Nanobody mutations against 2-C-methyl-D-erythritol 2,4-cyclodiphosphate synthase

A phenylalanine, following a proline and a leucine in a short helical turn, is the landmark of this site on 2-C-methyl-D-erythritol 2,4-cyclodiphosphate synthase, an enzyme of isoprenoid precursor synthesis. All structures and binding effects described here were computed, not measured.

Target sequence: MRVGIGYDVHPLRAGRDLILGGVRIDHPTGLDGHSDADVLTHAVIDAVIGAAGLGDIGTLFPATDPLFKDASSLDMLSSAMEAVRGAGYRVVNVDCTLIAQEPRLQPHMAAMKSKLAERVGTDQVNIKGKSPEGLGALGQMAGIAAQAVATIEEVKHSPPPGAARRPPQGVGR

Starting nanobody: QLQLVESGGGLVQAGGSMRLSCAASRNIALFIPGWHRQAPGKQRELVAKIAFTLIEYADSVKGRFTISRDNTKNTVYLQMNSLKVEDTAVYYCAARDLKSGDEYWGQGTQVTVSS

Co-folded model of the target and the binder:
Amino acid sequence: MRVGIGYDVHPLRAGRDLILGGVRIDHPTGLDGHSDADVLTHAVIDAVIGAAGLGDIGTLFPATDPLFKDASSLDMLSSAMEAVRGAGYRVVNVDCTLIAQEPRLQPHMAAMKSKLAERVGTDQVNIKGKSPEGLGALGQMAGIAAQAVATIEEVKHSPPPGAARRPPQGVGR
Amino acid sequence: QLQLVESGGGLVQAGGSMRLSCAASRNIALFIPGWHRQAPGKQRELVAKIAFTLIEYADSVKGRFTISRDNTKNTVYLQMNSLKVEDTAVYYCAARDLKSGDEYWGQGTQVTVSS
């Protein structure tokens, strides 16, 4: 069992779409950044790749790489999960905190959970909305932040079919 | 240290097809592999790159070339269809380590498209 943590924050800007957990939310401002600036999905990516020991989101998806310029954050999560599975792990659960003064997020939670769960490969995805209570930059609506914690476990691997010298052990492990 | 070995190059007539393979010495799932090419007298250019489900192609090869990977065989492929004389180049397999960002290169394989 391994654990990873992720964190992301982006400023709010006029003329940008607000995308959280892959869900477009009707709002006068949206998050500004390299990709679609989906702060919740970025935090989840950071958590799962950190748990797998693959570094952080900036190393895996450099802002300077044209491959990622037009990619949605959900596409980046799908790619991160291929790396996590390729390293021999699966996600057990993800727990998220989304920190926003505005807008109200509760109407969008089910859709956000569904889109994230589809990509991480488990329905054990939880999202908690927290108000910054008008305090500081987040409370003055300068940005939105997200945190995520993911647990992963090793996938038990069956011996490959047709292994020449060492066939699978019939009983035991 | 990652070793990359290309195979499948050679001579092919225009309009033909060819598949390049790149065998990796370590678990390729821990890398972002791609194909580059260098034609005589030109600079090396990206042909295709695959980061799991995300794929980038050079404009000159879109719709004709397909990059893929098989993580169980530690192998990356480039399927080249509808080949043109201007596709003649040395093709290099490259891969970037996900953790360190270090980039590794194969020795290259010659592809020659005759009219």

Numbering is sequential along each chain and follows no antibody scheme. Each round mutated the best design so far, called the reference. The first reference was the starting nanobody, which could not be placed on the target with confidence.

1. Once A51G/L54V was introduced, the predicted interaction with the target weakened. Both mutations shortened side chains in the binder's CDR2. Neither the reference nor the variant had a reliable pose, so contacts could not explain the decline. The starting design was kept.

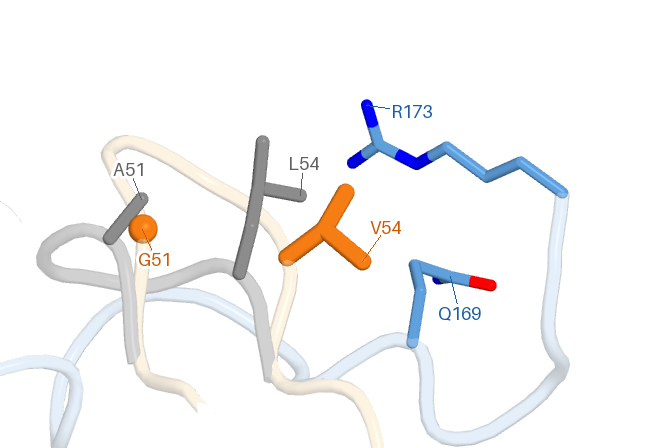
A51G/L54V with target Q169 and R173, the old binder laid onto the new pose; old side chains are gray, new ones orange and target residues blue. In every panel, a dashed line is a polar contact in that particular model; a bond that most other predictions lack is treated as absent in the text.

2. Variant N27Y/L54V was predicted to be a poorer binder. It paired an aromatic ring in CDR1 with the same CDR2 valine, and its placement remained uncertain. The shared valine may have contributed to both declines, but it was never tested alone. Neither mutation was kept.

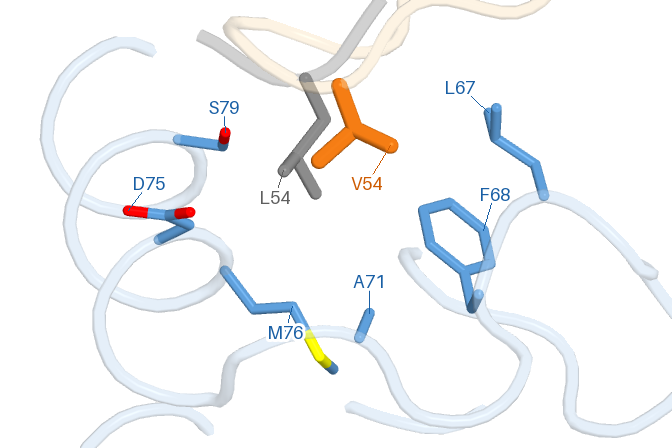
L54V with target L67, F68, A71, D75, M76 and S79.

3. With N27H/I55V, predicted affinity was neither clearly raised nor lowered. Histidine replaced an asparagine in CDR1, and a CDR2 isoleucine lost one carbon. There was still no dependable pose to interpret, and the reference stayed.

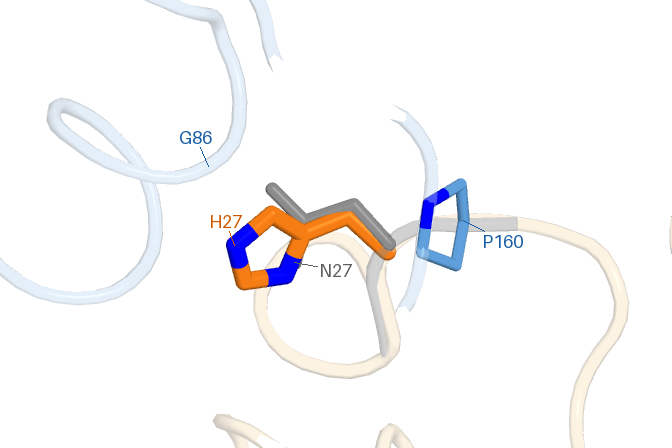
N27H with target G86 and P160, the old binder laid onto the new pose.

4. As a result of T53V/L54F, a great deal of predicted affinity was gained, and the variant became the reference. CDR2 now had a defined seat. Binder F54 lay among target F61, L67, F68, A71, D75 and M76, while binder V53 rested on target D75 and made a backbone hydrogen bond to target S79. A broad aromatic ring plausibly filled this mostly hydrophobic pocket better than leucine or valine, although the two mutations were not separated.

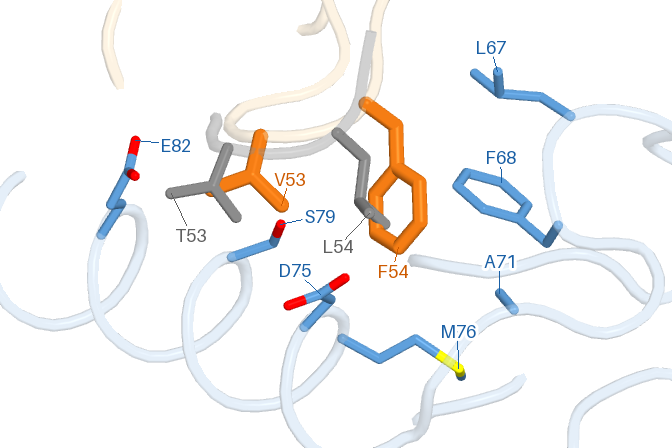
T53V/L54F with target L67, F68, A71, D75, M76, S79 and E82.

5. Once A29R/F52I was introduced, the modelled interaction weakened sharply. In the reference, A29 of CDR1 lay against target G86, and F52 of CDR2 covered S79, E82 and A83 on a target helix. The variant had no trustworthy pose and was dropped. Either the loss of the flat ring or crowding by the long arginine could have been responsible.

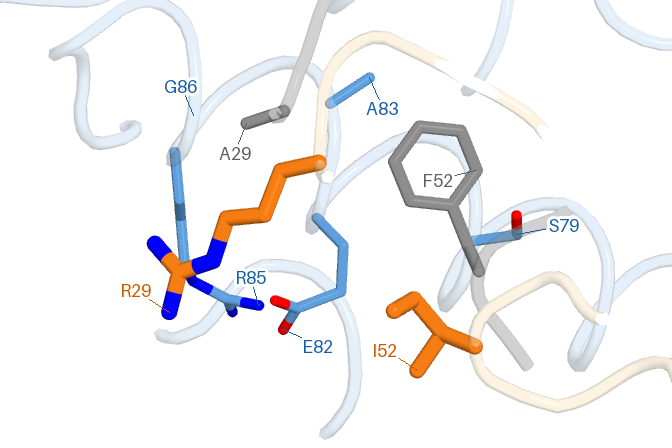
A29R/F52I with target S79, E82, A83, R85 and G86.

6. Variant L30N/F52S behaved in the prediction as a severely compromised binder and was discarded. L30 in CDR1 had contacted target A87, further along the helix covered by binder F52. With smaller polar groups at both positions, the binder could no longer be placed reliably. This second loss suggested that the F52 ring mattered, without isolating it.

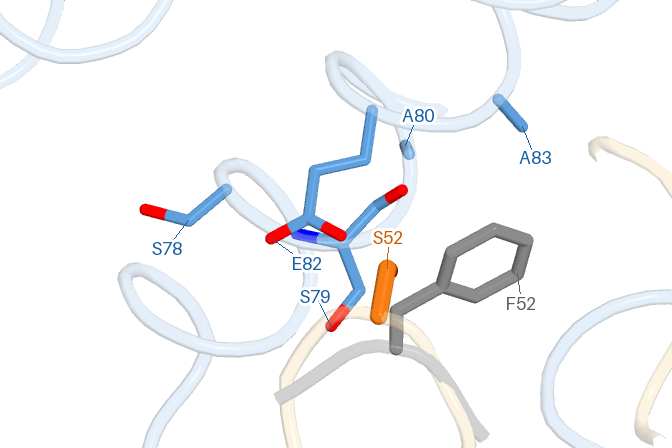
F52S with target S78, S79, A80, E82 and A83, the variant laid onto the earlier design's pose.

7. With R26F/G101K, predicted affinity was raised, and both mutations were carried forward. Position 26 in CDR1 made no lasting target contact as either residue. In CDR3, K101 hydrogen-bonded to the backbone of target T59, where glycine had made no steady contact, and binder K99 came to rest on target L54. Closer engagement of CDR3 was a plausible source of the gain.

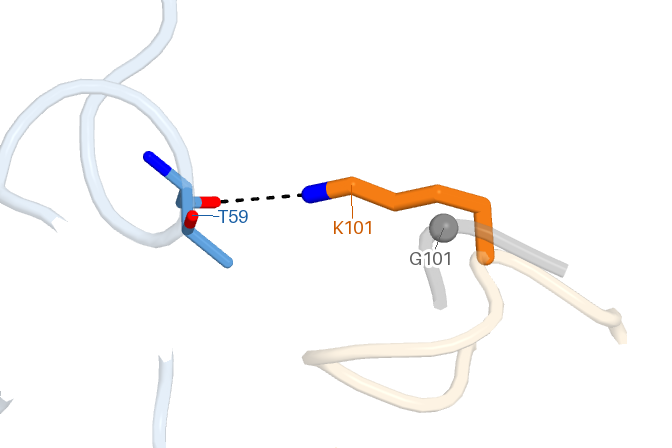
G101K with target T59.

8. As a result of E56K/K99L, predicted affinity was neither appreciably gained nor lost, so the reference stayed. E56 in CDR2 had sat near the like charge of target D65; lysine removed that pairing but only grazed target L67. In CDR3, L99 kept the contact with target L54 and reached target Q169, but lacked the lysine's hydrogen bond to the target G53 backbone. Small gains and losses may have cancelled.

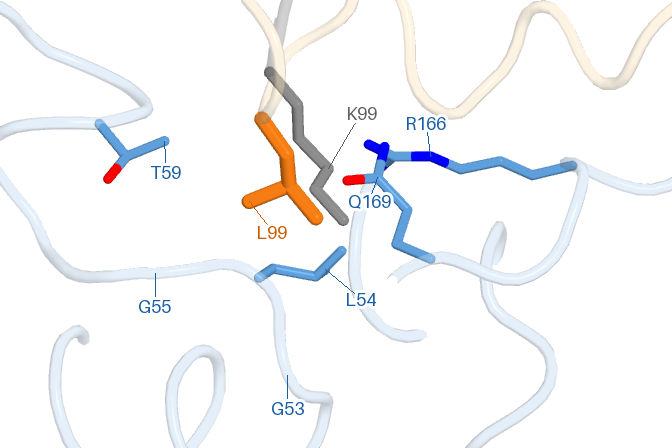
K99L with target G53, L54, G55, T59, R166 and Q169.

9. Once P33I/E56L was introduced, the predicted interaction strengthened, giving a new reference. Position 33 in CDR1 had no consistent target contact before or after. Binder L56 settled against target P66 and L67, replacing a likely repulsion from target D65 with nonpolar packing that lysine had not supplied. The pose also moved: binder I32 and K49 met target L67, and binder F52 met target F61, while CDR1 gave up contacts with target G86 and A87. Removing the proline may have contributed to that shift.

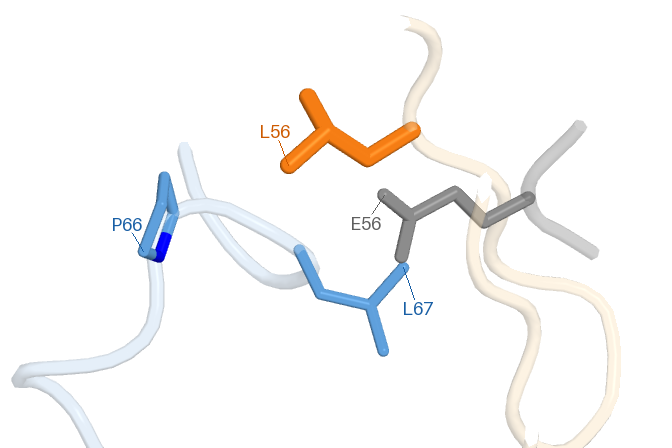
E56L with target P66 and L67.

10. Variant L30R/I55E was predicted to be a weaker binder and was not kept. L30 in CDR1 had brushed target L54, L60 and A83, and arginine no longer reached L60. Position 55 in CDR2 only skimmed target L67 either way, and binder R96 gained a salt bridge with target D65. These contacts did not readily explain the loss, though placing charges beside nonpolar surface may have been costly.

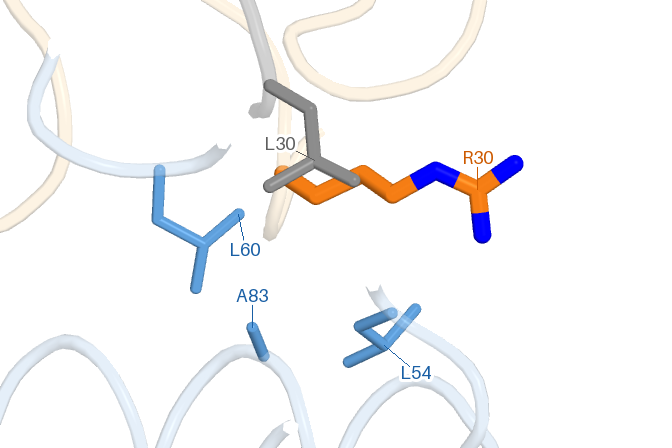
L30R with target L54, L60 and A83.

11. With K99S/K101L, predicted affinity fell far below that of the reference, which was retained. Binder K99 had lain across target L54 and T59, whereas the short serine made only glancing contact with T59. Binder position 101 lost its light touch on the same threonine. CDR3 may have depended on the long aliphatic stem of K99, although harm from L101 could not be excluded.

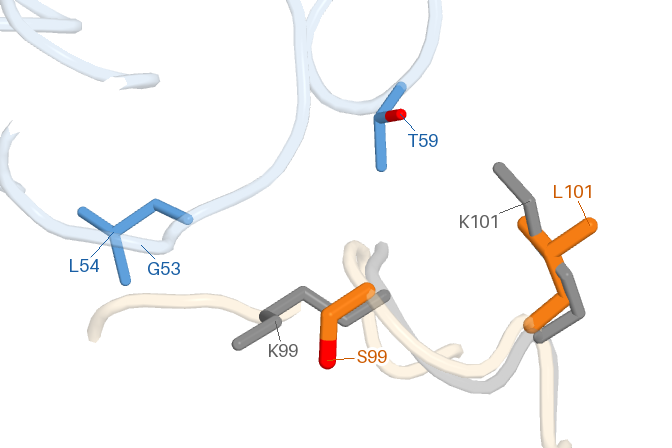
K99S/K101L with target G53, L54 and T59.

12. As a result of K49R/F54Y, predicted affinity was lost, and both CDR2 mutations were dropped. Arginine preserved the salt bridge to target D65 but not the lysine's packing against target L67. Tyrosine stayed in the pocket and hydrogen-bonded to the target M76 backbone, but no longer packed against D75 or M76. The pose shifted, bringing binder F52 onto target A83 and restoring the bond from binder K101 to target T59. The new contacts apparently did not repay the lost packing.

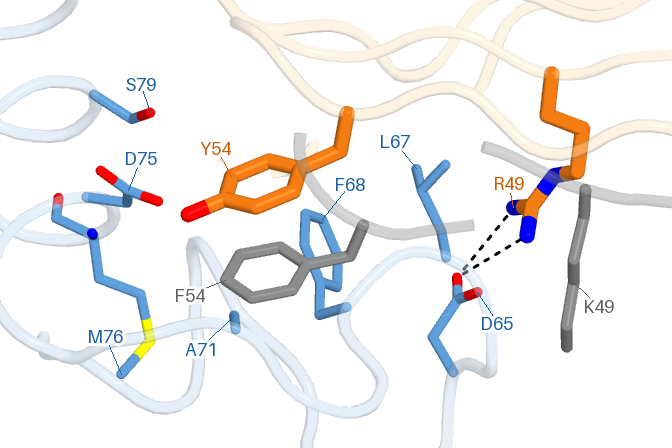
K49R/F54Y with target D65, L67, F68, A71, D75, M76 and S79.

13. Once K49V/F52T was introduced, the computed interaction weakened greatly, and the reference stood. Binder K49 had engaged target D65 and L67, and binder F52 had lain on target L60, F61 and S79. Two short branched residues could offer neither the charge nor the ring, which probably explained why no credible pose remained.

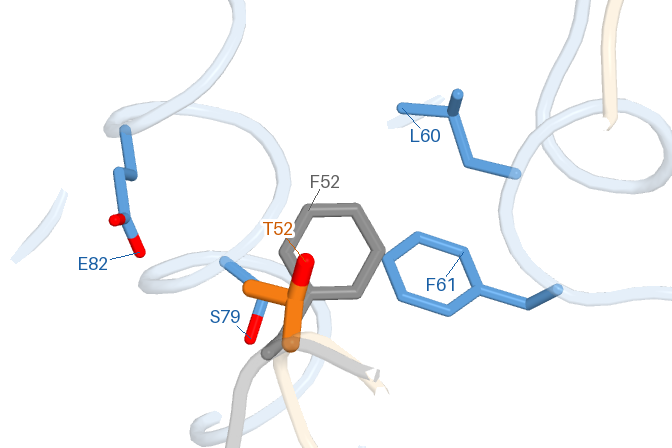
F52T with target L60, F61, S79 and E82, the variant laid onto the earlier design's pose.

14. Variant I32K/F54L was modelled as a much poorer binder and was set aside. K32 in CDR1 kept the contact with target L67 and added a salt bridge to target D65. Leucine at binder position 54 still met target L67, F68 and A71, but lost F61, D75 and M76. In the shifted pose, binder F52 left target F61 and picked up E82 and A83. Together with round 4, this suggested that leucine underfilled the pocket.

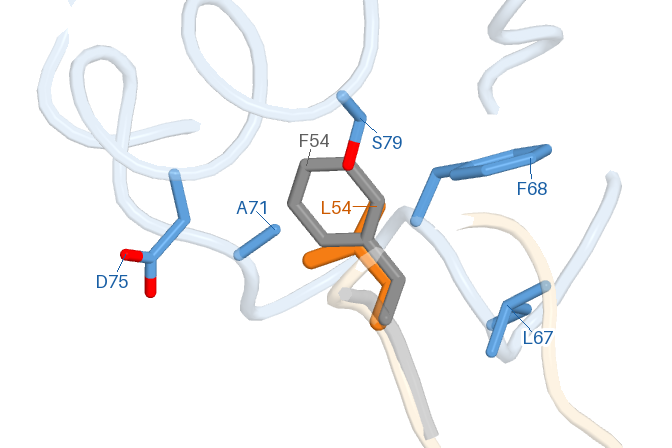
F54L with target L67, F68, A71, D75 and S79, the old binder laid onto the new pose.

15. With K99L/K101G, predicted affinity stayed about level, and the reference was unchanged. In CDR3, L99 lightly touched target L54, T59 and L60, G101 made no stable contact, and binder L98 gained packing against target P62. Neither lysine therefore seemed essential. The contrast with round 11 could have reflected a need for bulk at position 99, a poor fit for leucine at 101, or both.

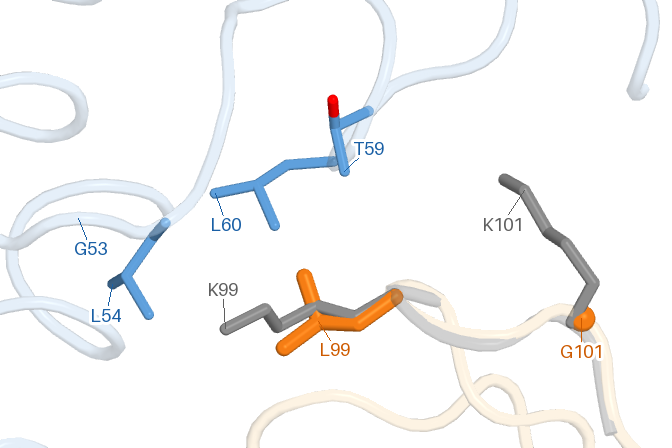
K99L/K101G with target G53, L54, T59 and L60.

16. As a result of A29I/I55T, predicted affinity was gained, and the variant became the reference. A29 in CDR1 had lacked a steady contact since round 9, and the larger isoleucine reached E82 and A83 on the target helix. Position 55 in CDR2 remained at the fringe of target L67. The added packing made I29 the likelier contributor, though it was not tested alone.

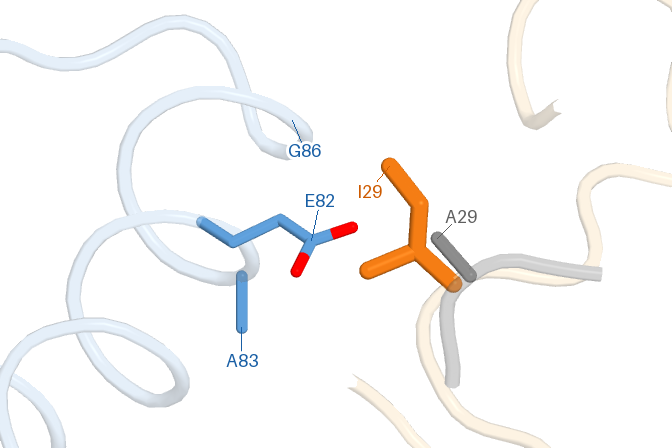
A29I with target E82, A83 and G86.

17. Once L30S/K49W was introduced, the predicted interaction weakened drastically, and the variant, which had no reliable pose, was dropped. L30 in CDR1 had made only faint contacts with target L54, L60 and A83, whereas K49 in CDR2 had paired with target D65 and leaned on L67. Tryptophan could not form that salt bridge and may have been too bulky, though the serine could also have contributed.

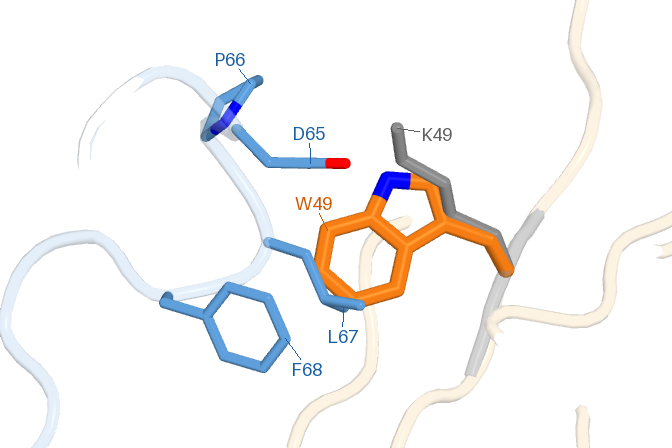
K49W with target D65, P66, L67 and F68, the variant laid onto the earlier design's pose.

The best design overall came from round 16 and carried R26F/A29I/P33I/T53V/L54F/I55T/E56L/G101K. It was predicted to bind far better than the starting nanobody, with a confidently modelled interface.

Final sequence: QLQLVESGGGLVQAGGSMRLSCAASFNIILFIIGWHRQAPGKQRELVAKIAFVFTLYADSVKGRFTISRDNTKNTVYLQMNSLKVEDTAVYYCAARDLKSKDEYWGQGTQVTVSS

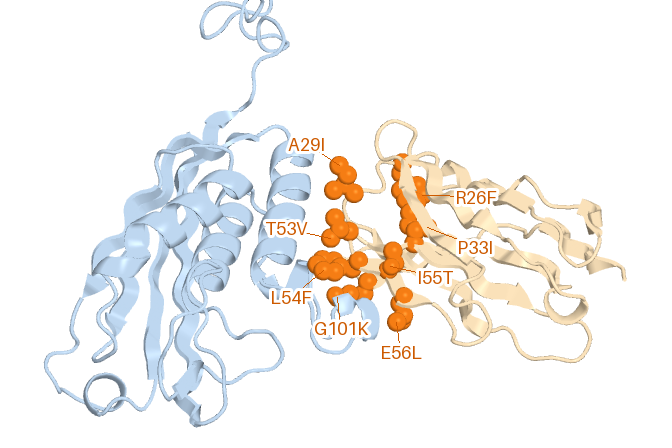
The whole final complex, with the target pale blue, the binder pale orange and side chains that differ from the start as orange spheres.

Against this target, the predictions favored a hydrophobic interface centred on two CDR2 phenylalanines. Binder F54 occupied the pocket around target F61, L67, F68 and M76, and binder F52 covered target L60, F61 and S79. Nonpolar side chains extended this core: binder L56 on target P66 and L67, binder I32 and A51 on target F68, binder L98 on target L60, and binder I29 on target E82 and A83.

At the rim, the favored design met the target's acids with complementary groups. Binder K49 paired with target D65, while framework R69 and N71 made a salt bridge and a hydrogen bond, respectively, to target E82. Either lysine or leucine appeared to serve at binder position 99, beside target L54.

Because mutations came in pairs, the preferences at single positions remained inferences. The predictions disfavored binders that replaced F52 with a smaller residue, put leucine, valine or tyrosine at 54, replaced K49 even with arginine, made position 30 polar or charged, or combined serine at 99 with leucine at 101. At binder position 56, near target D65, they favored a nonpolar side chain over either charge.